# Designing a minibinder against 4-hydroxybenzoate synthetase

A phenylalanine on a strand, with prolines and acidic side chains for neighbours, marked this site on bacterial 4-hydroxybenzoate synthetase. Facing it was a helical minibinder of 63 residues.

The target sequence was: MTIQPGSLQLPDSKHDYHVLGELILEELSPLQRILLVADGTLTKLLEISLDERIQIVKLLEDVFPAPSPIEVLELDAGQEIIERKILLQGKLSGRNWLYADSIIVLNRLEKNFQDKLLNSHEPIGKLWIAHKTETYKEIITARREPAHDLGVHFQIGPQKILLSRTYRVFCQRVPIMMITEKFPEQYFKSDLR

The binder began as: MLTEREERLLRRMEVFVRYYREKKGLKSFDEYVRYFSAQPHSARAYSNFMLGLRLYFKYFAKQ

A model of the two together, with the target as the first chain:
Amino acid sequence: MTIQPGSLQLPDSKHDYHVLGELILEELSPLQRILLVADGTLTKLLEISLDERIQIVKLLEDVFPAPSPIEVLELDAGQEIIERKILLQGKLSGRNWLYADSIIVLNRLEKNFQDKLLNSHEPIGKLWIAHKTETYKEIITARREPAHDLGVHFQIGPQKILLSRTYRVFCQRVPIMMITEKFPEQYFKSDLR
Amino acid sequence: MLTEREERLLRRMEVFVRYYREKKGLKSFDEYVRYFSAQPHSARAYSNFMLGLRLYFKYFAKQ
């Protein structure tokens, strides 16, 4: 995408930067910006953008008392959480497009949803969408970071850079979930196709 | 030799023990069990907690 030069410089005008956390959005492609600021499901966005169905690969789903407080979630130590790590993968290509790491506060979910989550093998995102719960999402941070061990999932070296965002999800003004999503900075750059 | 799951649980337990030692003065295995068991937990959370705590006291508590 070509950045529009519509912010013409006048002798006394100031330039504005659009910043998301530590990222300067003008340095990112249009699709990268959309993925990092989107308030909708990334699965659908990826399917439309890539013209390929996306499946979820579960790397980890664990239930454990929070080892320490999590201030972002207003959560005391010892309260029960689900830690979930997934990949969004192209069904046809087998390519891993995005990694997601979620911390979910189990007892803040509706009781029947808790039961489905504990007794179901379905990914939580699928269950969540089916219930059509009103949610509010708040971005906490976004940054570049080294891939480290995640590089293996994207077939890149551990020093290669991922774009990362972390946001929390509210239901009825209570934080219920914190999600971190990451993808290689080389992804989604070439064009709008 | 620890599995990946056991290593993960052990690391989480290190954090938990440090936090509650500082905040509540808990020291022994039995004190941590009693404190955790005073509140209801799912069977999965309880099983993971107990495995992690047992591993912690095996490898990091000095005799």

All structures and binding outcomes here were computed, and none was measured. Binder residues mentioned below are numbered 50 or lower, and target residues 60 or higher. That phenylalanine was the target's Phe64. Each round made substitutions in the best design so far, the parent, and was judged against it.

1. We began with Leu9 to Asn, Met13 to Val and Ser42 to Trp. Leu9 and Met13, on helix 1, lay against the target's Phe64, while Ser42, in a loop, hydrogen-bonded to Glu80. Predicted binding was weaker, and the parent stayed. The variant could not be placed reliably. Less hydrophobic cover for Phe64 and the loss of the serine hydroxyl were both plausible causes.

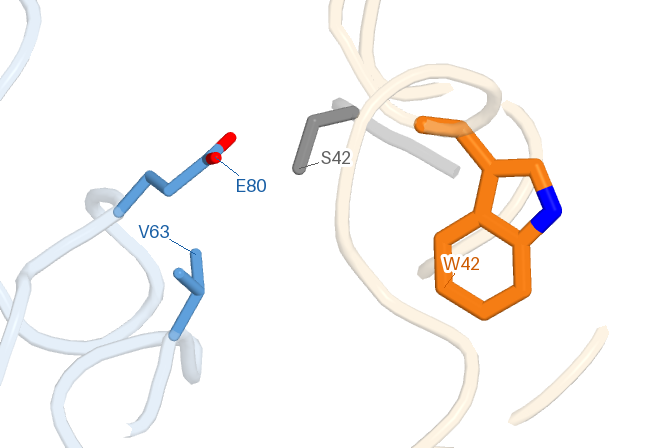
Ser42 to Trp is shown near target Val63 and Glu80, with the variant laid onto the parent's pose, the old side chain gray, the new one orange and target residues blue. The close-ups each come from a single predicted structure, whose polar contacts are dashed; some don't hold up in repeat predictions, and the text doesn't count them.

2. This round combined Arg12 to Leu, Met13 to Phe and Phe16 to Trp, all on helix 1. Arg12 formed salt bridges with the target's Asp62 and Glu83, and between them the three residues covered Phe64 and Pro67. The calculation disfavored the set, and it was dropped. No dependable pose emerged. Leucine may have left the acids without a partner, or the larger rings may have crowded the interface.

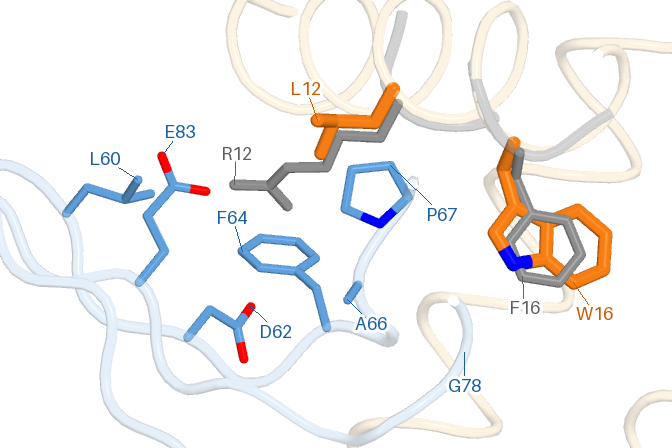
Arg12 to Leu and Phe16 to Trp are shown with target Asp62, Phe64, Pro67 and Glu83.

3. Next came Val15 to Ser on helix 1, with Asn48 to Leu and Met50 to Phe on helix 3. Val15 touched the target's Pro67, Asn48 hydrogen-bonded to the Val63 backbone and touched Phe64, and Met50 had no lasting contact. Predicted binding was reduced, so the parent stood. The new placement was uncertain, but a leucine side chain could not have made that hydrogen bond, which may have contributed.

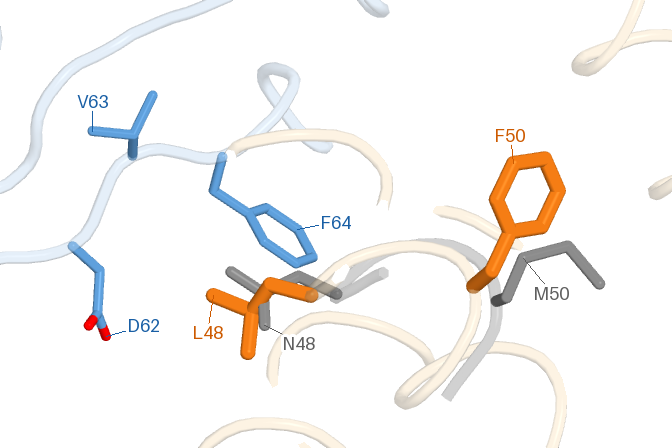
Asn48 to Leu and Met50 to Phe appear with target Asp62, Val63 and Phe64.

4. Arg8 to Pro and Tyr19 to Leu, on helix 1, were joined by Phe36 to Trp on helix 2. Arg8 met the target's Leu60 and paired with Asp62, Tyr19 rested on Pro69 and Ala77, and Phe36 on Pro65. The variant was expected to be a weaker binder and was set aside. Its contacts could not be assigned, though proline, which disrupts helices, was one suspect.

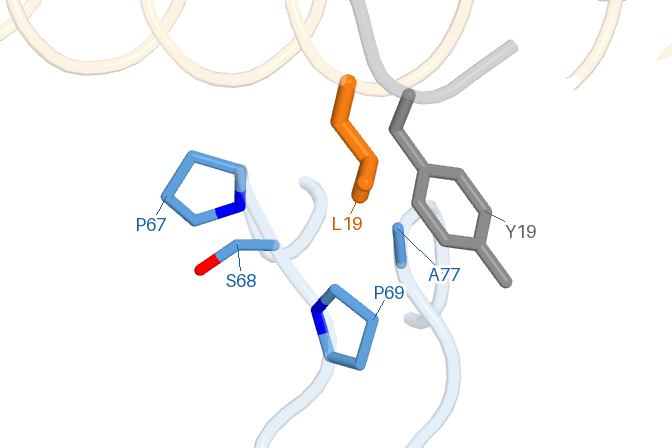
Tyr19 to Leu is shown beside target Pro67, Ser68, Pro69 and Ala77.

5. Phe49 to Leu changed a helix 3 residue that leaned on the target's Pro65. Predicted binding was essentially unchanged, and phenylalanine was retained. Leucine might have offered similar hydrophobic surface, but there was no trustworthy pose to confirm it.

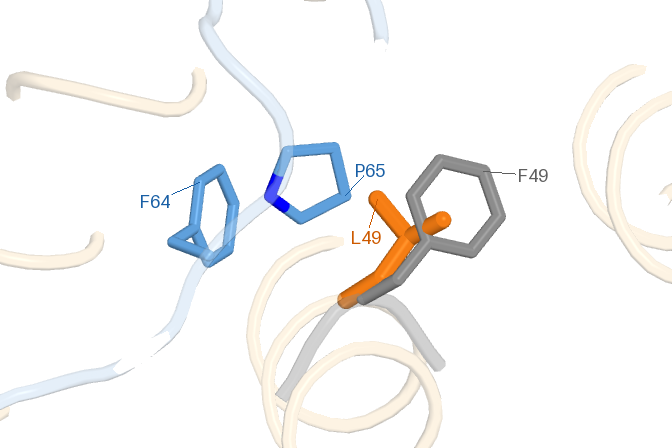
Phe49 to Leu appears with target Phe64 and Pro65.

6. His41 to Tyr altered a loop residue that only grazed the target's Gly78 and Glu80. Predicted binding was much stronger, and this became the parent. Tyr41 settled against Pro65 and Gly78 and hydrogen-bonded to the Gly78 backbone, so its longer reach probably helped seat the loop. Elsewhere, binder Arg44 gained a salt bridge with Glu61 and Ala45 met Val63, while Phe36 left Pro65.

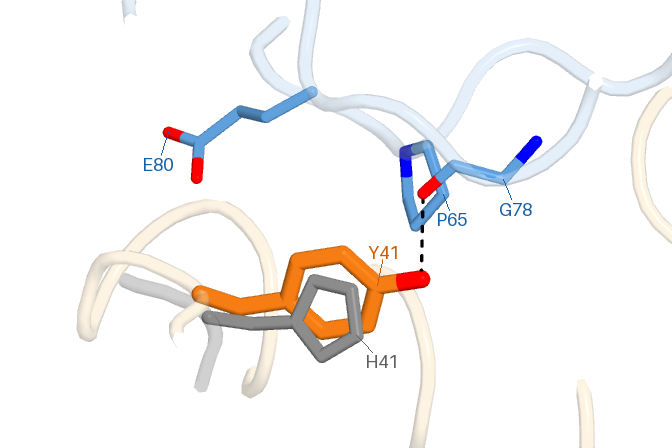
His41 to Tyr is shown with target Pro65, Gly78 and Glu80.

7. Asn48 to Arg replaced the helix 3 amide that bonded to the target's Val63 backbone and touched Phe64. The calculation strongly disfavored it, and asparagine stayed. No reliable pose was found. Despite the nearby acids, the position seemed to need a short polar group fitted to the strand, consistent with round 3.

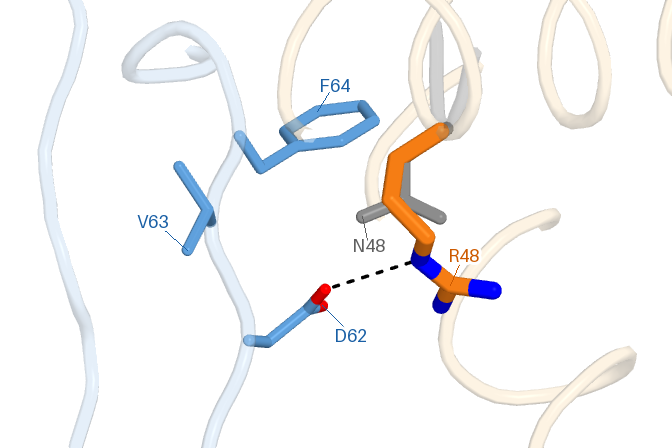
Asn48 to Arg appears beside target Asp62, Val63 and Phe64.

8. Leu9 to Phe, Ala45 to Leu and Asn48 to Phe came together. Leu9 touched the target's Phe64, Ala45 on helix 3 touched Val63 and Glu80, and Asn48 held the Val63 backbone. Predicted binding was greatly reduced, and none was kept. The variant had no convincing placement. Removing the Asn48 amide was again a possible cause, though inseparable from the other substitutions.

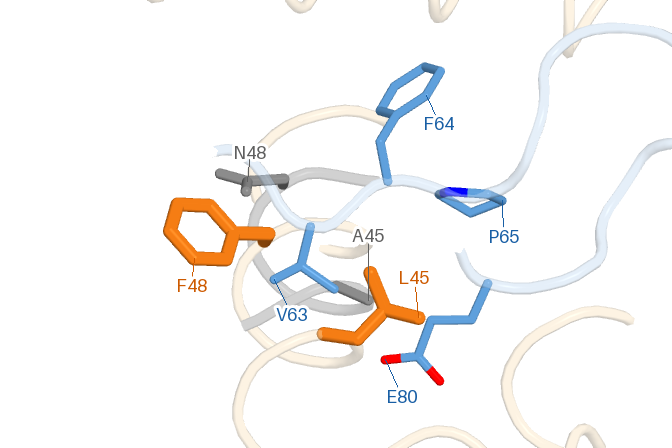
Ala45 to Leu and Asn48 to Phe are shown with target Val63, Phe64, Pro65 and Glu80.

9. Arg44 to Val changed a helix 3 residue that paired with the target's Glu61 and lay against Val63. Predicted binding was weaker, so arginine remained. Valine still touched Val63, which pointed to the missing salt bridge as the likely cost.

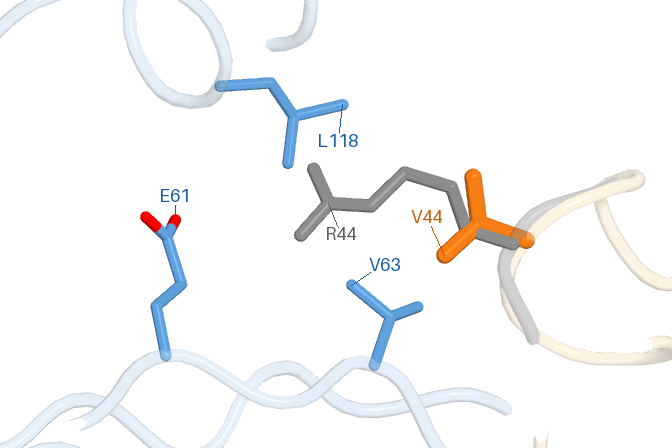
Arg44 to Val appears with target Glu61, Val63 and Leu118.

10. Arg12 to Tyr exchanged the helix 1 residue that bridged the target's Asp62 and Glu83 and lay across Phe64 and Pro67. Predicted binding was improved, giving a new parent. Tyrosine kept the Phe64 and Pro67 contacts and hydrogen-bonded to Glu83. Binder Arg44 moved its salt bridge from Glu61 to Asp62 and bonded to the Glu61 backbone, while Asn48 gained a hydrogen bond to Asp62. The ring probably suited the hydrophobic patch, with helix 3 taking over the vacated acid.

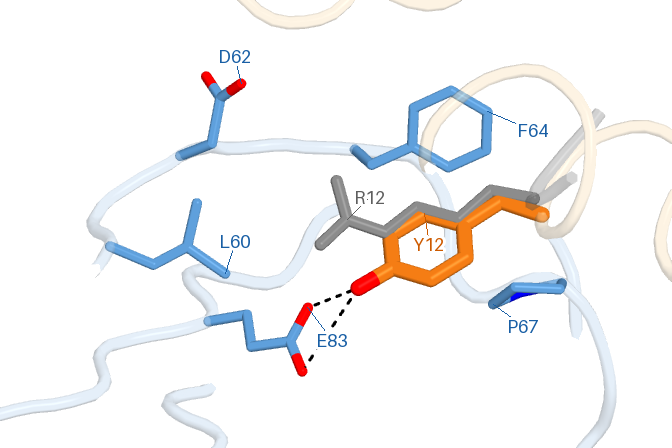
Arg12 to Tyr is shown among target Asp62, Phe64, Pro67 and Glu83.

11. This round brought Met13 to Ala, Val15 to Leu and Ala45 to Tyr. On helix 1, Met13 touched the target's Phe64 and Val15 touched Pro67, while on helix 3, Ala45 met Val63 and Glu80. The variant was expected to be a much stronger binder, and all three were carried forward. Tyr45 spread over Phe64, Pro65 and Glu80 and hydrogen-bonded to the Gly78 backbone, as Tyr41 gave up that bond and its Pro65 contact. Leu15 stayed on Pro67, and Ala13 made no persistent contact. Binder Phe16 gained a backbone hydrogen bond with Pro67, Tyr19 bonded to Asp76, and Arg8 traded its Asp62 salt bridge for contact with Phe64. Tyr45 offered a tempting explanation, but the credit belonged to the set.

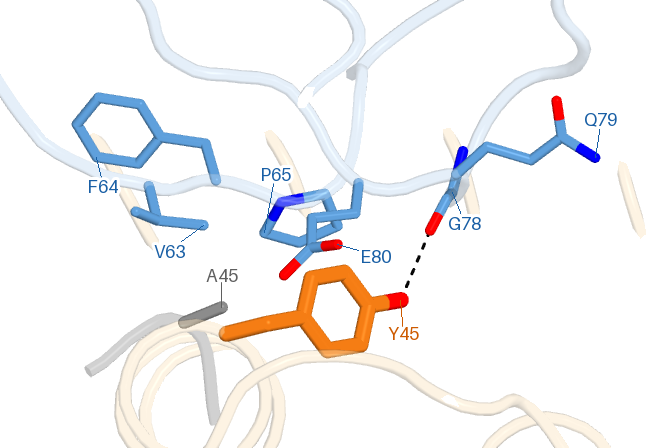
Ala45 to Tyr appears with target Phe64, Pro65, Gly78 and Glu80.

12. Ser42 to Lys changed the loop residue that held the target's Glu80 through both backbone and side chain. Predicted binding was far weaker, and serine was kept. The binder adopted a different pose, with Lys42 just brushing Asp76. Serine's compact hydrogen-bonding geometry apparently mattered more than an opposite charge, a reading that also fitted the tryptophan in round 1.

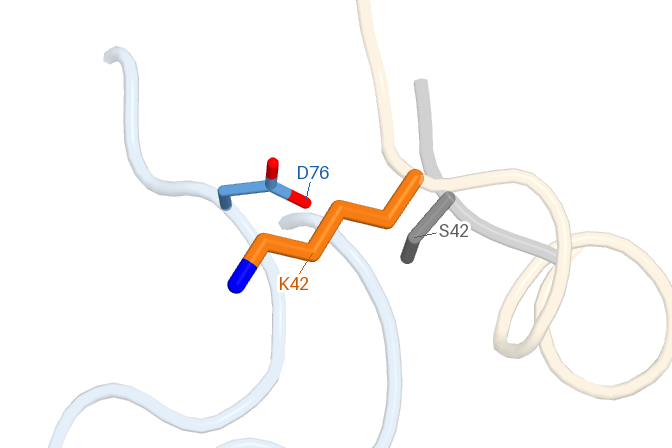
Ser42 to Lys is shown near target Asp76, with the parent laid onto the variant's pose.

13. Arg8 to Val, Phe16 to Leu and Phe49 to Tyr followed. Arg8 lay on the target's Leu60 and Phe64, Phe16 on Pro65, Ala77 and Gly78, and Phe49 on Pro65. The set was strongly disfavored by the calculation and discarded. Val8 reached only Phe64. Leu16 kept the backbone bond but exchanged packing against Gly78 for Pro67, Tyr49 stayed on Pro65, and Tyr19 lost its bond to Asp76. The shorter side chains may have loosened helix 1, though these modest shifts hardly explained so large a drop.

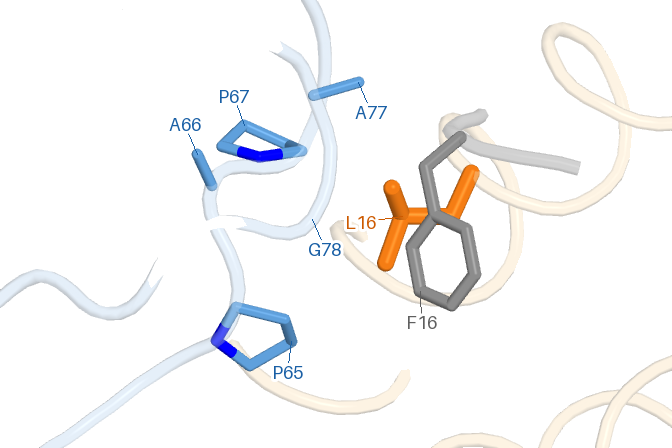
Phe16 to Leu appears among target Pro65, Pro67, Ala77 and Gly78.

14. Arg8 to Glu reversed the charge of the helix 1 residue lying on the target's Leu60 and Phe64. Predicted binding was sharply reduced, and the parent stood. With no dependable pose, repulsion from acids such as Asp62 and Glu83 could only be inferred, as could a loss of arginine's reach.

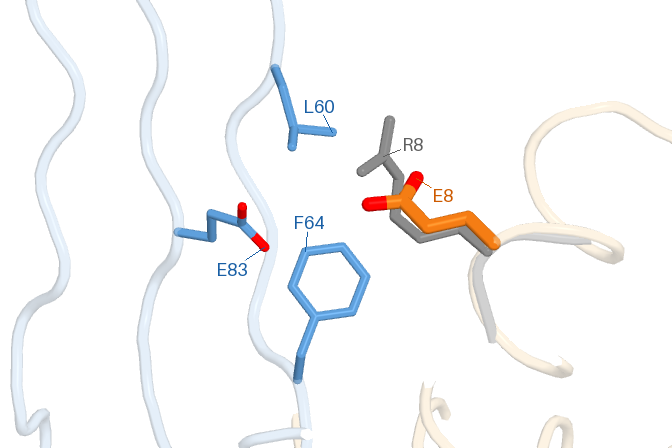
Arg8 to Glu is shown with target Leu60, Phe64 and Glu83, the variant laid onto the parent's pose.

15. Arg5 to Phe, Arg8 to Asn and Tyr20 to Arg all fell on helix 1. Arg5 skimmed the target's Asp62, Arg8 covered Leu60 and Phe64, and Tyr20 touched Ala77 and hydrogen-bonded to its backbone. Predicted binding was much weaker, and none was adopted. The placement was uncertain, but lost contacts at position 8 or 20 could have been responsible.

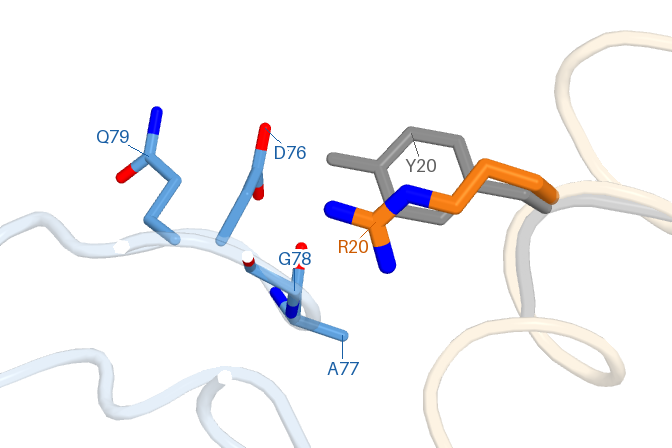
Tyr20 to Arg is shown with target Asp76, Ala77, Gly78 and Gln79, the variant laid onto the parent's pose.

The best design was the one from round 11, with far stronger predicted binding than the start and a confidently modelled interface. It carried Arg12 to Tyr, Met13 to Ala, Val15 to Leu, His41 to Tyr and Ala45 to Tyr.

Its sequence was: MLTEREERLLRYAELFVRYYREKKGLKSFDEYVRYFSAQPYSARYYSNFMLGLRLYFKYFAKQ

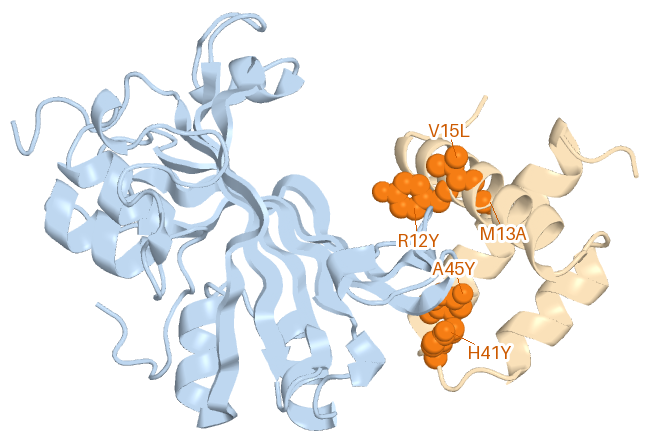
The final complex is shown with the target pale blue, the binder pale orange and the side chains that differ from the start as orange spheres.

So what did this target want from a binder? The predictions favored hydrophobic cover for its Phe64, Pro65 and Pro67, supplied by binder Leu9, Tyr12, Leu15, Phe16, Tyr45 and Phe49. Tyrosine, able both to pack and to hydrogen-bond, was favored on its own at positions 12 and 41, and within a set at 45. Around that patch, the favored design offered polar partners: Ser42 for target Glu80, Asn48 for Asp62 and the Val63 backbone, Arg44 for Asp62, Tyr19 and Lys23 for Asp76, and Tyr20 for the Ala77 backbone. It also kept the long Arg8 across Leu60 and Phe64.

The predictions argued against an acid at position 8, against losing the positive charge at 44, and against long or bulky replacements for Ser42 and Asn48. At those last two positions, even on this acidic surface, they favored a small, well-placed hydrogen-bonding group over added positive charge.